The target was a bacterial DUF4242 domain-containing protein.

Target sequence: MKKHFICTHTYMSDEIKDKFFEDTKNLTDKELFDGMKTEKAELLQHWMGTEDFFYCHWYAEDEDAIFSALEQMGMNDVMVTLPTETQRYVSYDTLTGQPMVNPADLTK

Starting nanobody, numbered sequentially along its chain: EVQLVESGGGLVQAGGSLRLFCAASGFIFSNATMSWLRQAPGKRREWVALIYRRGRTNYADSVKDRFTISRDNAKNTVSLQMNSLKPEDTAIYFCARIEPGGGNGFGPPKIYWGQGTQVTVSS

This is the structural model for those sequences.
Amino acid sequence: MKKHFICTHTYMSDEIKDKFFEDTKNLTDKELFDGMKTEKAELLQHWMGTEDFFYCHWYAEDEDAIFSALEQMGMNDVMVTLPTETQRYVSYDTLTGQPMVNPADLTK
Amino acid sequence: EVQLVESGGGLVQAGGSLRLFCAASGFIFSNATMSWLRQAPGKRREWVALIYRRGRTNYADSVKDRFTISRDNAKNTVSLQMNSLKPEDTAIYFCARIEPGGGNGFGPPKIYWGQGTQVTVSS
């Protein structure tokens, strides 16, 4: 049902980025993540470097569900979002001790 | 090879309308996120409108309710309807394809540009 996505985000402009940072300077990580949660999509991880783009890890039914969740927090007016669906998710907290399978080999 | 060819620019009086077109080739158009950007003389290039592969759109605040982006996957075209034009809309307008970096979403987003079409709005 839900799938793992890596979303690449970039801000619409430097002006929008600066306003967003000012408007959200007191927003906590819990408020941000909880505000992004819907029945069909939830934000699980966020990675930001020093460049004008960043990544989020979404667990969602499809990319439309991601955009709907982003709309809840007004994010679609702030940033471009480029979802990439993935078929293999592995986290240190979910290790099984089993060999990993290349998703491409499942379609042979 | 990726090709994006813009057309429909020209000179128009303030309050008028223009419709821009972008013919795309060299990639799977229906999977692409497409955009219009513009660059006014002496200014940095700015985005104007964006349309995702499933049809969701976003607009710069300066053009909301005046501009409409649309796509035709059968013809591999993106268009920009521009209404209520203002002199500050004067710019070269570029059609763009935006994709996640690294092929699998890792890395900076990559943007491919057309040659641009001039829009001039006189007062």
């Amino acid at each position: 049902m839900k799938k793992h996505f890596i979303c690449t985000h970039t801000y619409m402009s430097d002006e929008i980025k600066d306003k967003f940072f000012e408007d959200t300077k007191n927003l906590t990580d819990k408020e941000l993540f909880d505000g992004m949660k819907t029945e069909k999509a939830e934000l699980l991880q966020h990675w930001m470097g020093t460049e004008d783009f960043f990544y989020c890890h979404w667990y969602a039914e499809d990319e439309d569900a991601i955009f709907s969740a982003l709309e809840q927090m007004g994010m679609n007016d702030v940033m471009v979002t480029l979802p990439t669906e993935t078929q293999r998710y592995v986290s240190y907290d979910t290790l099984t001790g089993q060999p990993m399978v290349n998703p491409a080999d499942l379609t042979k | 090879e990726v090709q994006l060819v813009e057309s429909g620019g020209g000179l128009v009086q303030a309050g008028g309308s223009l419709r821009l077109f972008c013919a795309a080739s060299g990639f799977i158009f229906s999977n692409a996120t497409m955009s219009w950007l513009r660059q006014a003389p002496g200014k940095r290039r700015e985005w104007v409108a964006l349309i995702y592969r499933r049809g969701r759109t976003n607009y710069a605040d300066s053009v909301k309710d005046r501009f409409t982006i649309s796509r035709d996957n059968a013809k591999n075209t993106v268009s920009l309807q521009m209404n209520s034009l203002k002199p500050e809309d004067t710019a070269i307008y570029f059609c763009a394809r935006i994709e996640p970096g690294g092929g699998n979403g890792f890395g900076p987003p990559k943007i491919y540009w057309g040659q641009g079409t001039q829009v001039t709005v006189s007062s």

Nothing was measured; every structure and effect on binding was predicted by a model.

## Design 1

The nanobody received R53K and N58A in CDR2 and I98V in CDR3. Arg53 had formed a salt bridge with target Glu63, Asn58 had touched target Met12 and hydrogen-bonded to the backbone of target Asn76, and Ile98 had rested on target Leu82.

Together, the substitutions were predicted to benefit binding, and this became the parent sequence, the best design so far and the basis for further edits. Lys53 and Val98 kept their predecessors' contacts, while Ala58 lost the hydrogen bond. Binder Trp47 and Asp61 gained contact with target Val80 and Ile16, respectively. Smaller side chains may have let the framework settle closer, but no substitution could be credited alone.

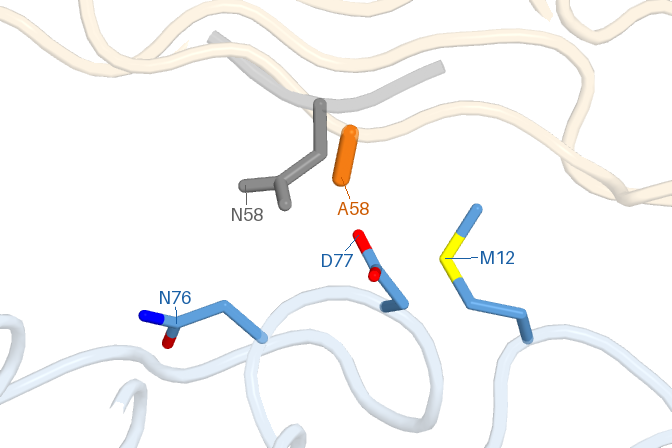
N58A near target Met12, Asn76 and Asp77, with the old side chain gray, the new one orange and target residues blue. Dashes in these pictures mark polar contacts in a single prediction; the discussion ignores those that don't recur across predictions.

## Design 2

K53N and R56I in CDR2 accompanied G107V in CDR3. Lys53 and Arg56 had formed salt bridges with target Glu63 and Glu71, and the Gly107 backbone had hydrogen-bonded to target Tyr55.

This variant was predicted to associate far less readily than the parent sequence. It could not be placed reliably on the target. Lost charge pairing or crowding at the former glycine might have been responsible.

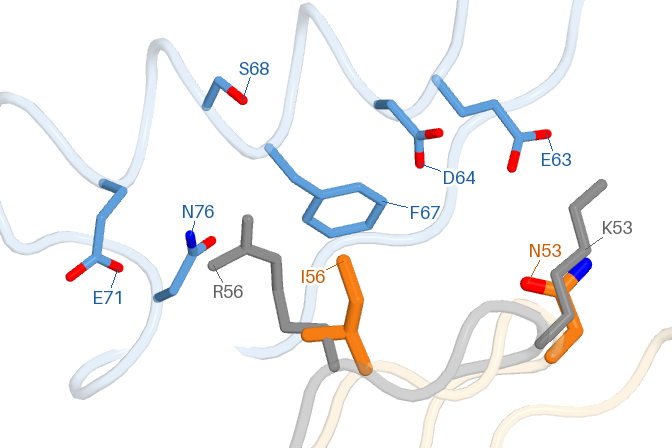
R56I and K53N near target Glu63, Phe67 and Glu71.

## Design 3

E99F put an aromatic ring in CDR3, where Glu99 had only grazed target Leu82.

The parent sequence was predicted to remain much the better binder. Phe99 also scarcely reached Leu82. Binder Tyr52 gained packing against target Thr81, but binder Leu50 and Asp61 lost target Met12 and Ile16. These modest shifts did not explain so large a loss.

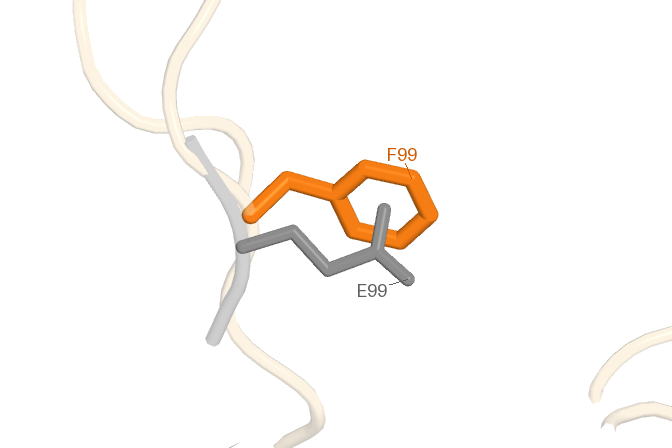
E99F, with no target residue close enough to be drawn.

## Design 4

Y59N in CDR2 was paired with V98M in CDR3. Tyr59 had brushed target Met12 and Asp77, and Val98 had packed against target Leu82.

Put simply, the pair was expected to make the nanobody stick less tightly. Met98 met target Val80 instead, and binder Pro109 also lost Leu82. The longer side chain may have disturbed packing around that leucine, although Y59N could have contributed.

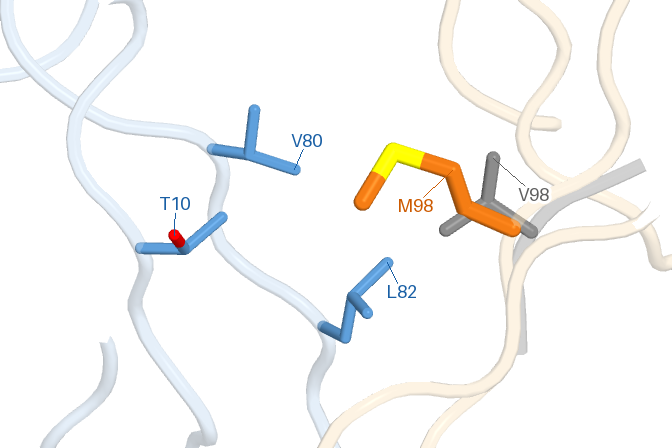
V98M near target Thr10, Val80 and Leu82.

## Design 5

I28T in CDR1 came with P109I and K110P in CDR3. Of the old residues, only Pro109 had made steady contact, against target Thr8, Phe53 and Leu82.

Predicted affinity sank far below that of the parent sequence, and no dependable binding arrangement emerged. Proline restricts backbone geometry, so removing one and adding another plausibly reshaped the loop.

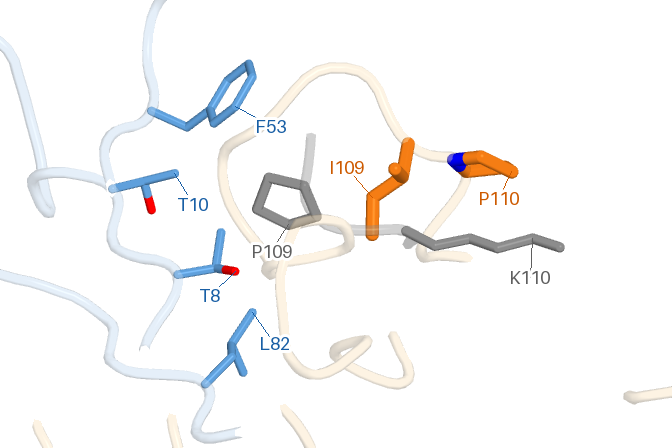
P109I and K110P laid onto the parent's pose, near target Thr8, Phe53 and Leu82.

## Design 6

N104L replaced a polar CDR3 residue that had lightly touched target Thr84.

Following this substitution, computed binding was reduced. Leu104 only skimmed target Ile6 and Thr84. Binder Arg44 gained a salt bridge with target Asp52, while binder Pro109 lost target Phe53. The leucine probably added hydrophobic surface without burying it.

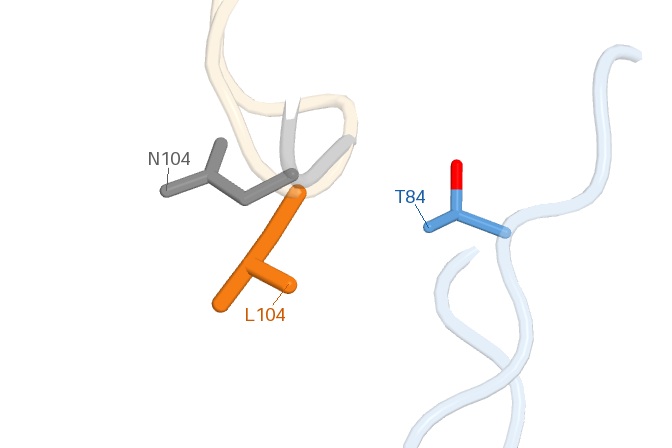
N104L beside target Thr84.

## Design 7

P100L changed a CDR3 proline that had lain against target Leu82.

The substitution was predicted to be detrimental to binding. Leu100 kept that contact, but binder Leu50 lost target Met12, and binder Asp61 left target Ile16 and approached the like-charged target Asp77. The proline's rigidity may have helped orient the nanobody.

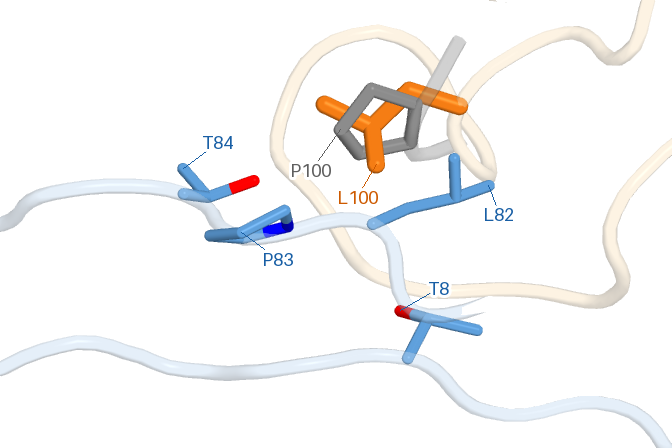
P100L near target Leu82, Pro83 and Thr84.

## Design 8

Y52R in CDR2 was combined with P109G in CDR3. Tyr52 had contacted target Phe67 and hydrogen-bonded to the backbone of target Thr81, while Pro109 had sat against target Thr8, Phe53 and Leu82.

The variant was expected to associate far less readily than the parent sequence. Its position on the target was uncertain, perhaps because two packing rings had been removed at once.

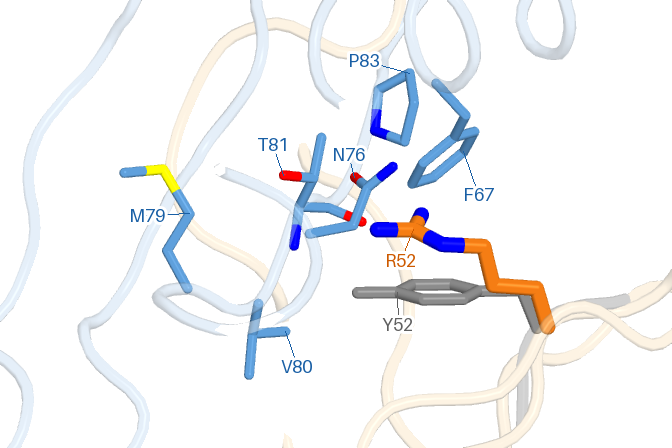
Y52R laid onto the parent's pose, near target Phe67 and Thr81.

## Design 9

Y52R was made alone, replacing the same tyrosine beside target Phe67 and Thr81.

With this substitution, the parent sequence was predicted to be the better binder by far. Arg52 retained both contacts. However, binder Thr33 lost target Leu82, and binder Arg56 exchanged its salt bridge with target Glu71 for a hydrogen bond to target Ser68. A flexible, charged chain was apparently a poor replacement for an aromatic ring against phenylalanine.

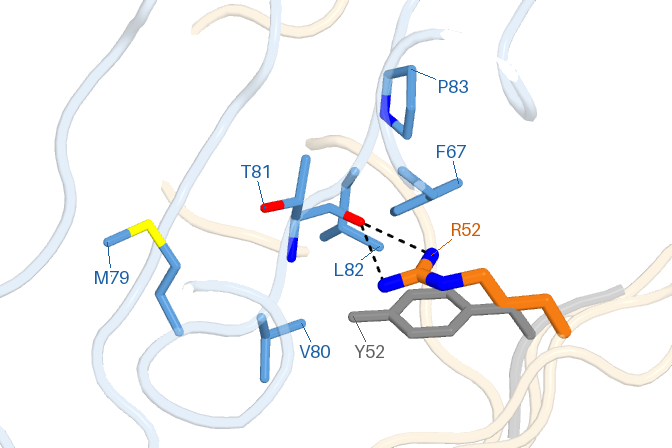
Y52R near target Phe67, Val80 and Thr81.

## Design 10

L50D introduced an acid into CDR2, where Leu50 had nestled against target Met12 and Val80.

In short, the nanobody was predicted to stick far less tightly, and the model found no convincing complex. Burying a carboxylate against nonpolar side chains would likely strip away its water without supplying a partner.

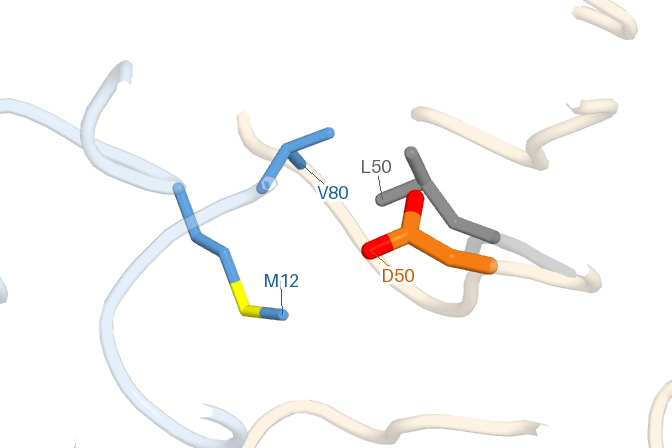
L50D beside target Met12 and Val80.

## Design 11

N104S, G105W and P108M all fell in CDR3. Asn104 had grazed target Thr84, the Gly105 backbone had hydrogen-bonded to target Thr8, and Pro108 had leaned on target Phe53.

Modelled affinity fell far below that of the parent sequence, with no trustworthy placement. Exchanging glycine and proline for larger residues may have distorted the loop, though the individual effects were not separated.

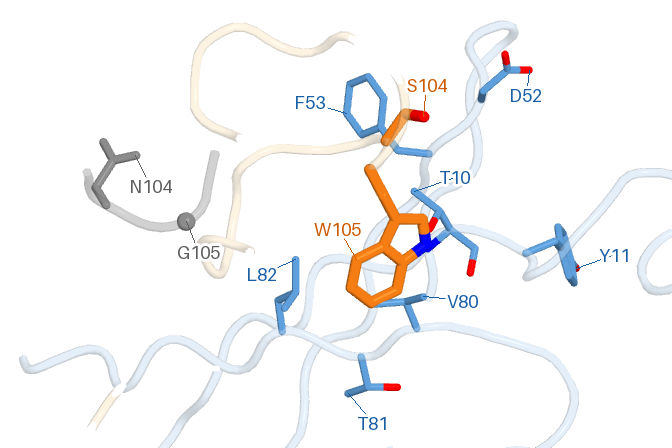
G105W and N104S laid onto the parent's pose, with target Thr10, Phe53 and Leu82.

## Design 12

R56Y replaced the CDR2 arginine that had touched target Phe67 and formed a salt bridge with target Glu71.

Following the substitution, predicted binding was enhanced, and this became the parent sequence. Tyr56 lay against target Phe67, Ser68 and Glu71. Binder Ala58 now packed against target Met12, while target Asp77 gained a backbone hydrogen bond from binder Tyr59 and packing from binder Lys64. A broad ring along this helix seemed to be worth more than the charge pair.

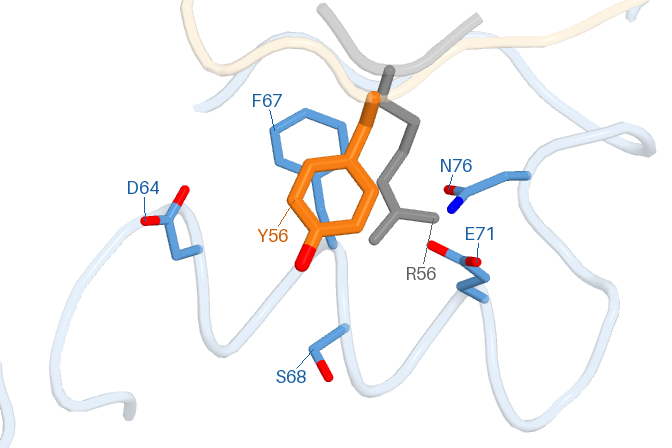
R56Y near target Phe67, Ser68 and Glu71.

## Design 13

N31E in CDR1 accompanied R54G in CDR2. Asn31 had made no lasting contact, whereas Arg54 had packed against target Asp64 and formed a salt bridge with it.

The pair was predicted to benefit binding and was carried into the parent sequence. Glu31 found no steady partner and Gly54 hardly reached Asp64, but binder Tyr56 now packed against that residue. Removing the arginine may have given the ring room, although neither substitution was tested alone.

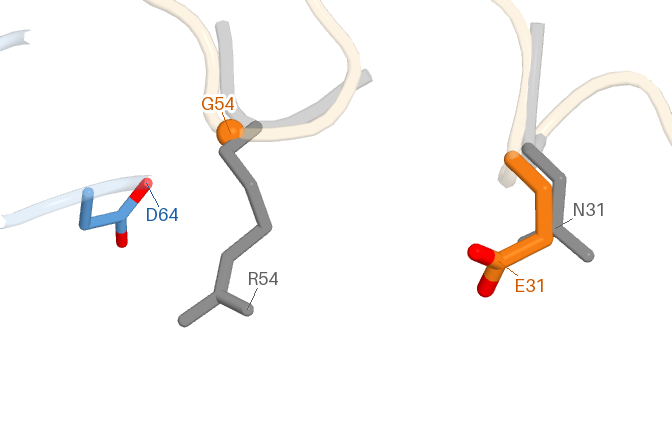
R54G and N31E, shown with target Asp64.

## Design 14

G105L and F106V altered adjacent CDR3 residues. The Gly105 backbone had hydrogen-bonded to target Thr8, and Phe106 had rested on target Ile6 and Tyr55.

The variant was predicted to associate much less readily than the parent sequence. Leu105 touched target Thr84 but lost the hydrogen bond, and Val106 only brushed target Tyr55. Binder Pro109 traded target Phe53 for Thr10. Valine was probably too short to replace the ring, and leucine may have displaced the loop.

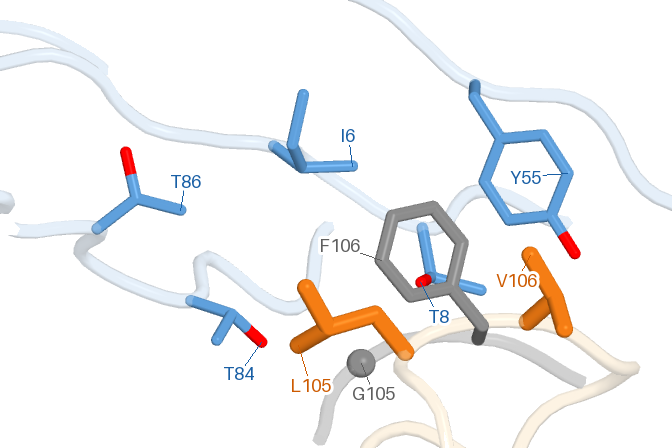
G105L and F106V near target Ile6, Thr8, Tyr55 and Thr84.

## Design 15

Y56R and A58N restored two starting residues, alongside N104G. Tyr56 had covered target Asp64, Phe67, Ser68 and Glu71, Ala58 had contacted target Met12, and Asn104 had skimmed target Thr84.

With these changes, the parent sequence was expected to remain by far the better binder. Arg56 kept target Phe67 and made polar bonds to target Asp64 and Ser68, and Asn58 regained its hydrogen bond to target Asn76. However, target Asp77 lost the hydrogen bond from binder Tyr59 and packing from binder Lys64. The new polar contacts apparently did not compensate.

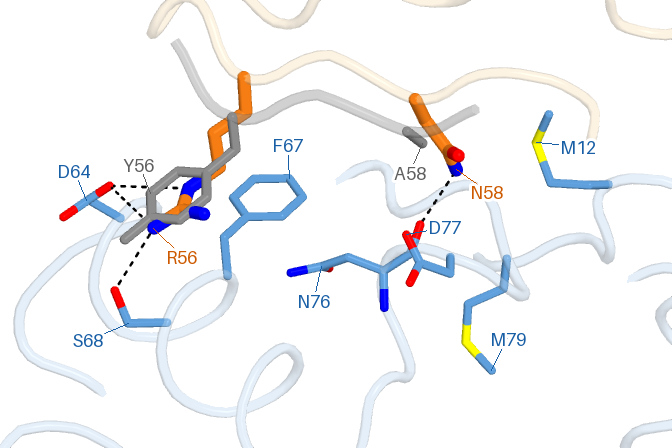
Y56R and A58N near target Met12, Asp64, Phe67 and Asn76.

## Design 16

Y56R alone removed the ring lying along the target helix from Asp64 to Glu71.

Put simply, the nanobody was predicted to stick less tightly. Arg56 formed salt bridges with both of those acids, yet binder Ala58 lost target Met12. This again suggested that ring packing mattered more than charge here. The milder loss than in design 15 implied that A58N, N104G or both had added harm there.

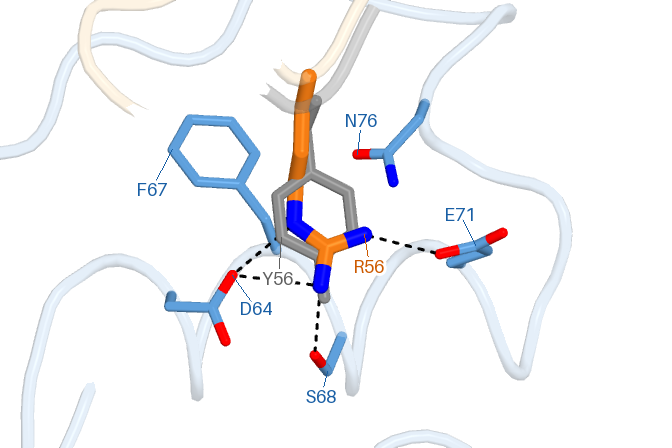
Y56R near target Asp64, Phe67, Ser68 and Glu71.

## Design 17

P108V replaced the CDR3 proline resting on target Phe53.

Predicted affinity dropped below that of the parent sequence. Val108 still touched Phe53, so the contacts did not explain the loss. Proline may have held the loop in a more suitable shape.

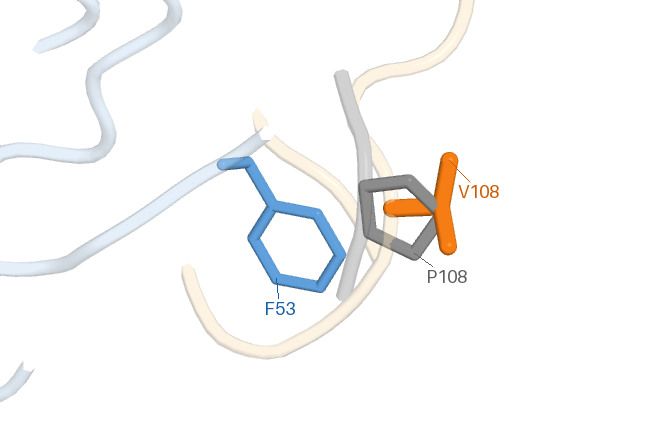
P108V beside target Phe53.

## What the predictions favored

Design 13 was the best overall and was predicted to bind far better than the starting nanobody, with a confidently modelled interface. It carried N31E, R53K, R54G, R56Y, N58A and I98V.

Final sequence: EVQLVESGGGLVQAGGSLRLFCAASGFIFSEATMSWLRQAPGKRREWVALIYKGGYTAYADSVKDRFTISRDNAKNTVSLQMNSLKPEDTAIYFCARVEPGGGNGFGPPKIYWGQGTQVTVSS

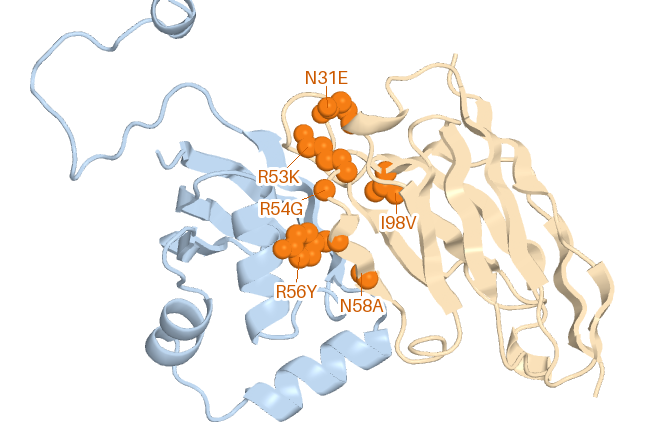
The final complex, with the target pale blue, the nanobody pale orange and side chains differing from the start as orange spheres.

Against the target helix bearing Phe67, the predictions favored tyrosine at binder positions 52 and 56. Arginine did worse at both, despite the helix's acidic residues. Binder Arg44, Lys53 and Lys64 retained salt bridges with target Asp14, Glu63 and Asp77, though their contributions were never isolated.

Around target Met12 and Val80, the favored binder surface was nonpolar, formed by Trp47, Leu50 and a small Ala58. Against the target's strands, the best design kept compact Val98 and Pro100, aromatic Phe106, Pro108 and Pro109, and backbone hydrogen bonds from Gly105 and Gly107.

The predictions argued against an acid at binder position 50, large hydrophobic residues at the barely engaged positions 99 and 104, and replacement of the contacting CDR3 prolines and glycines, although Pro109 and those glycines were changed only alongside other residues.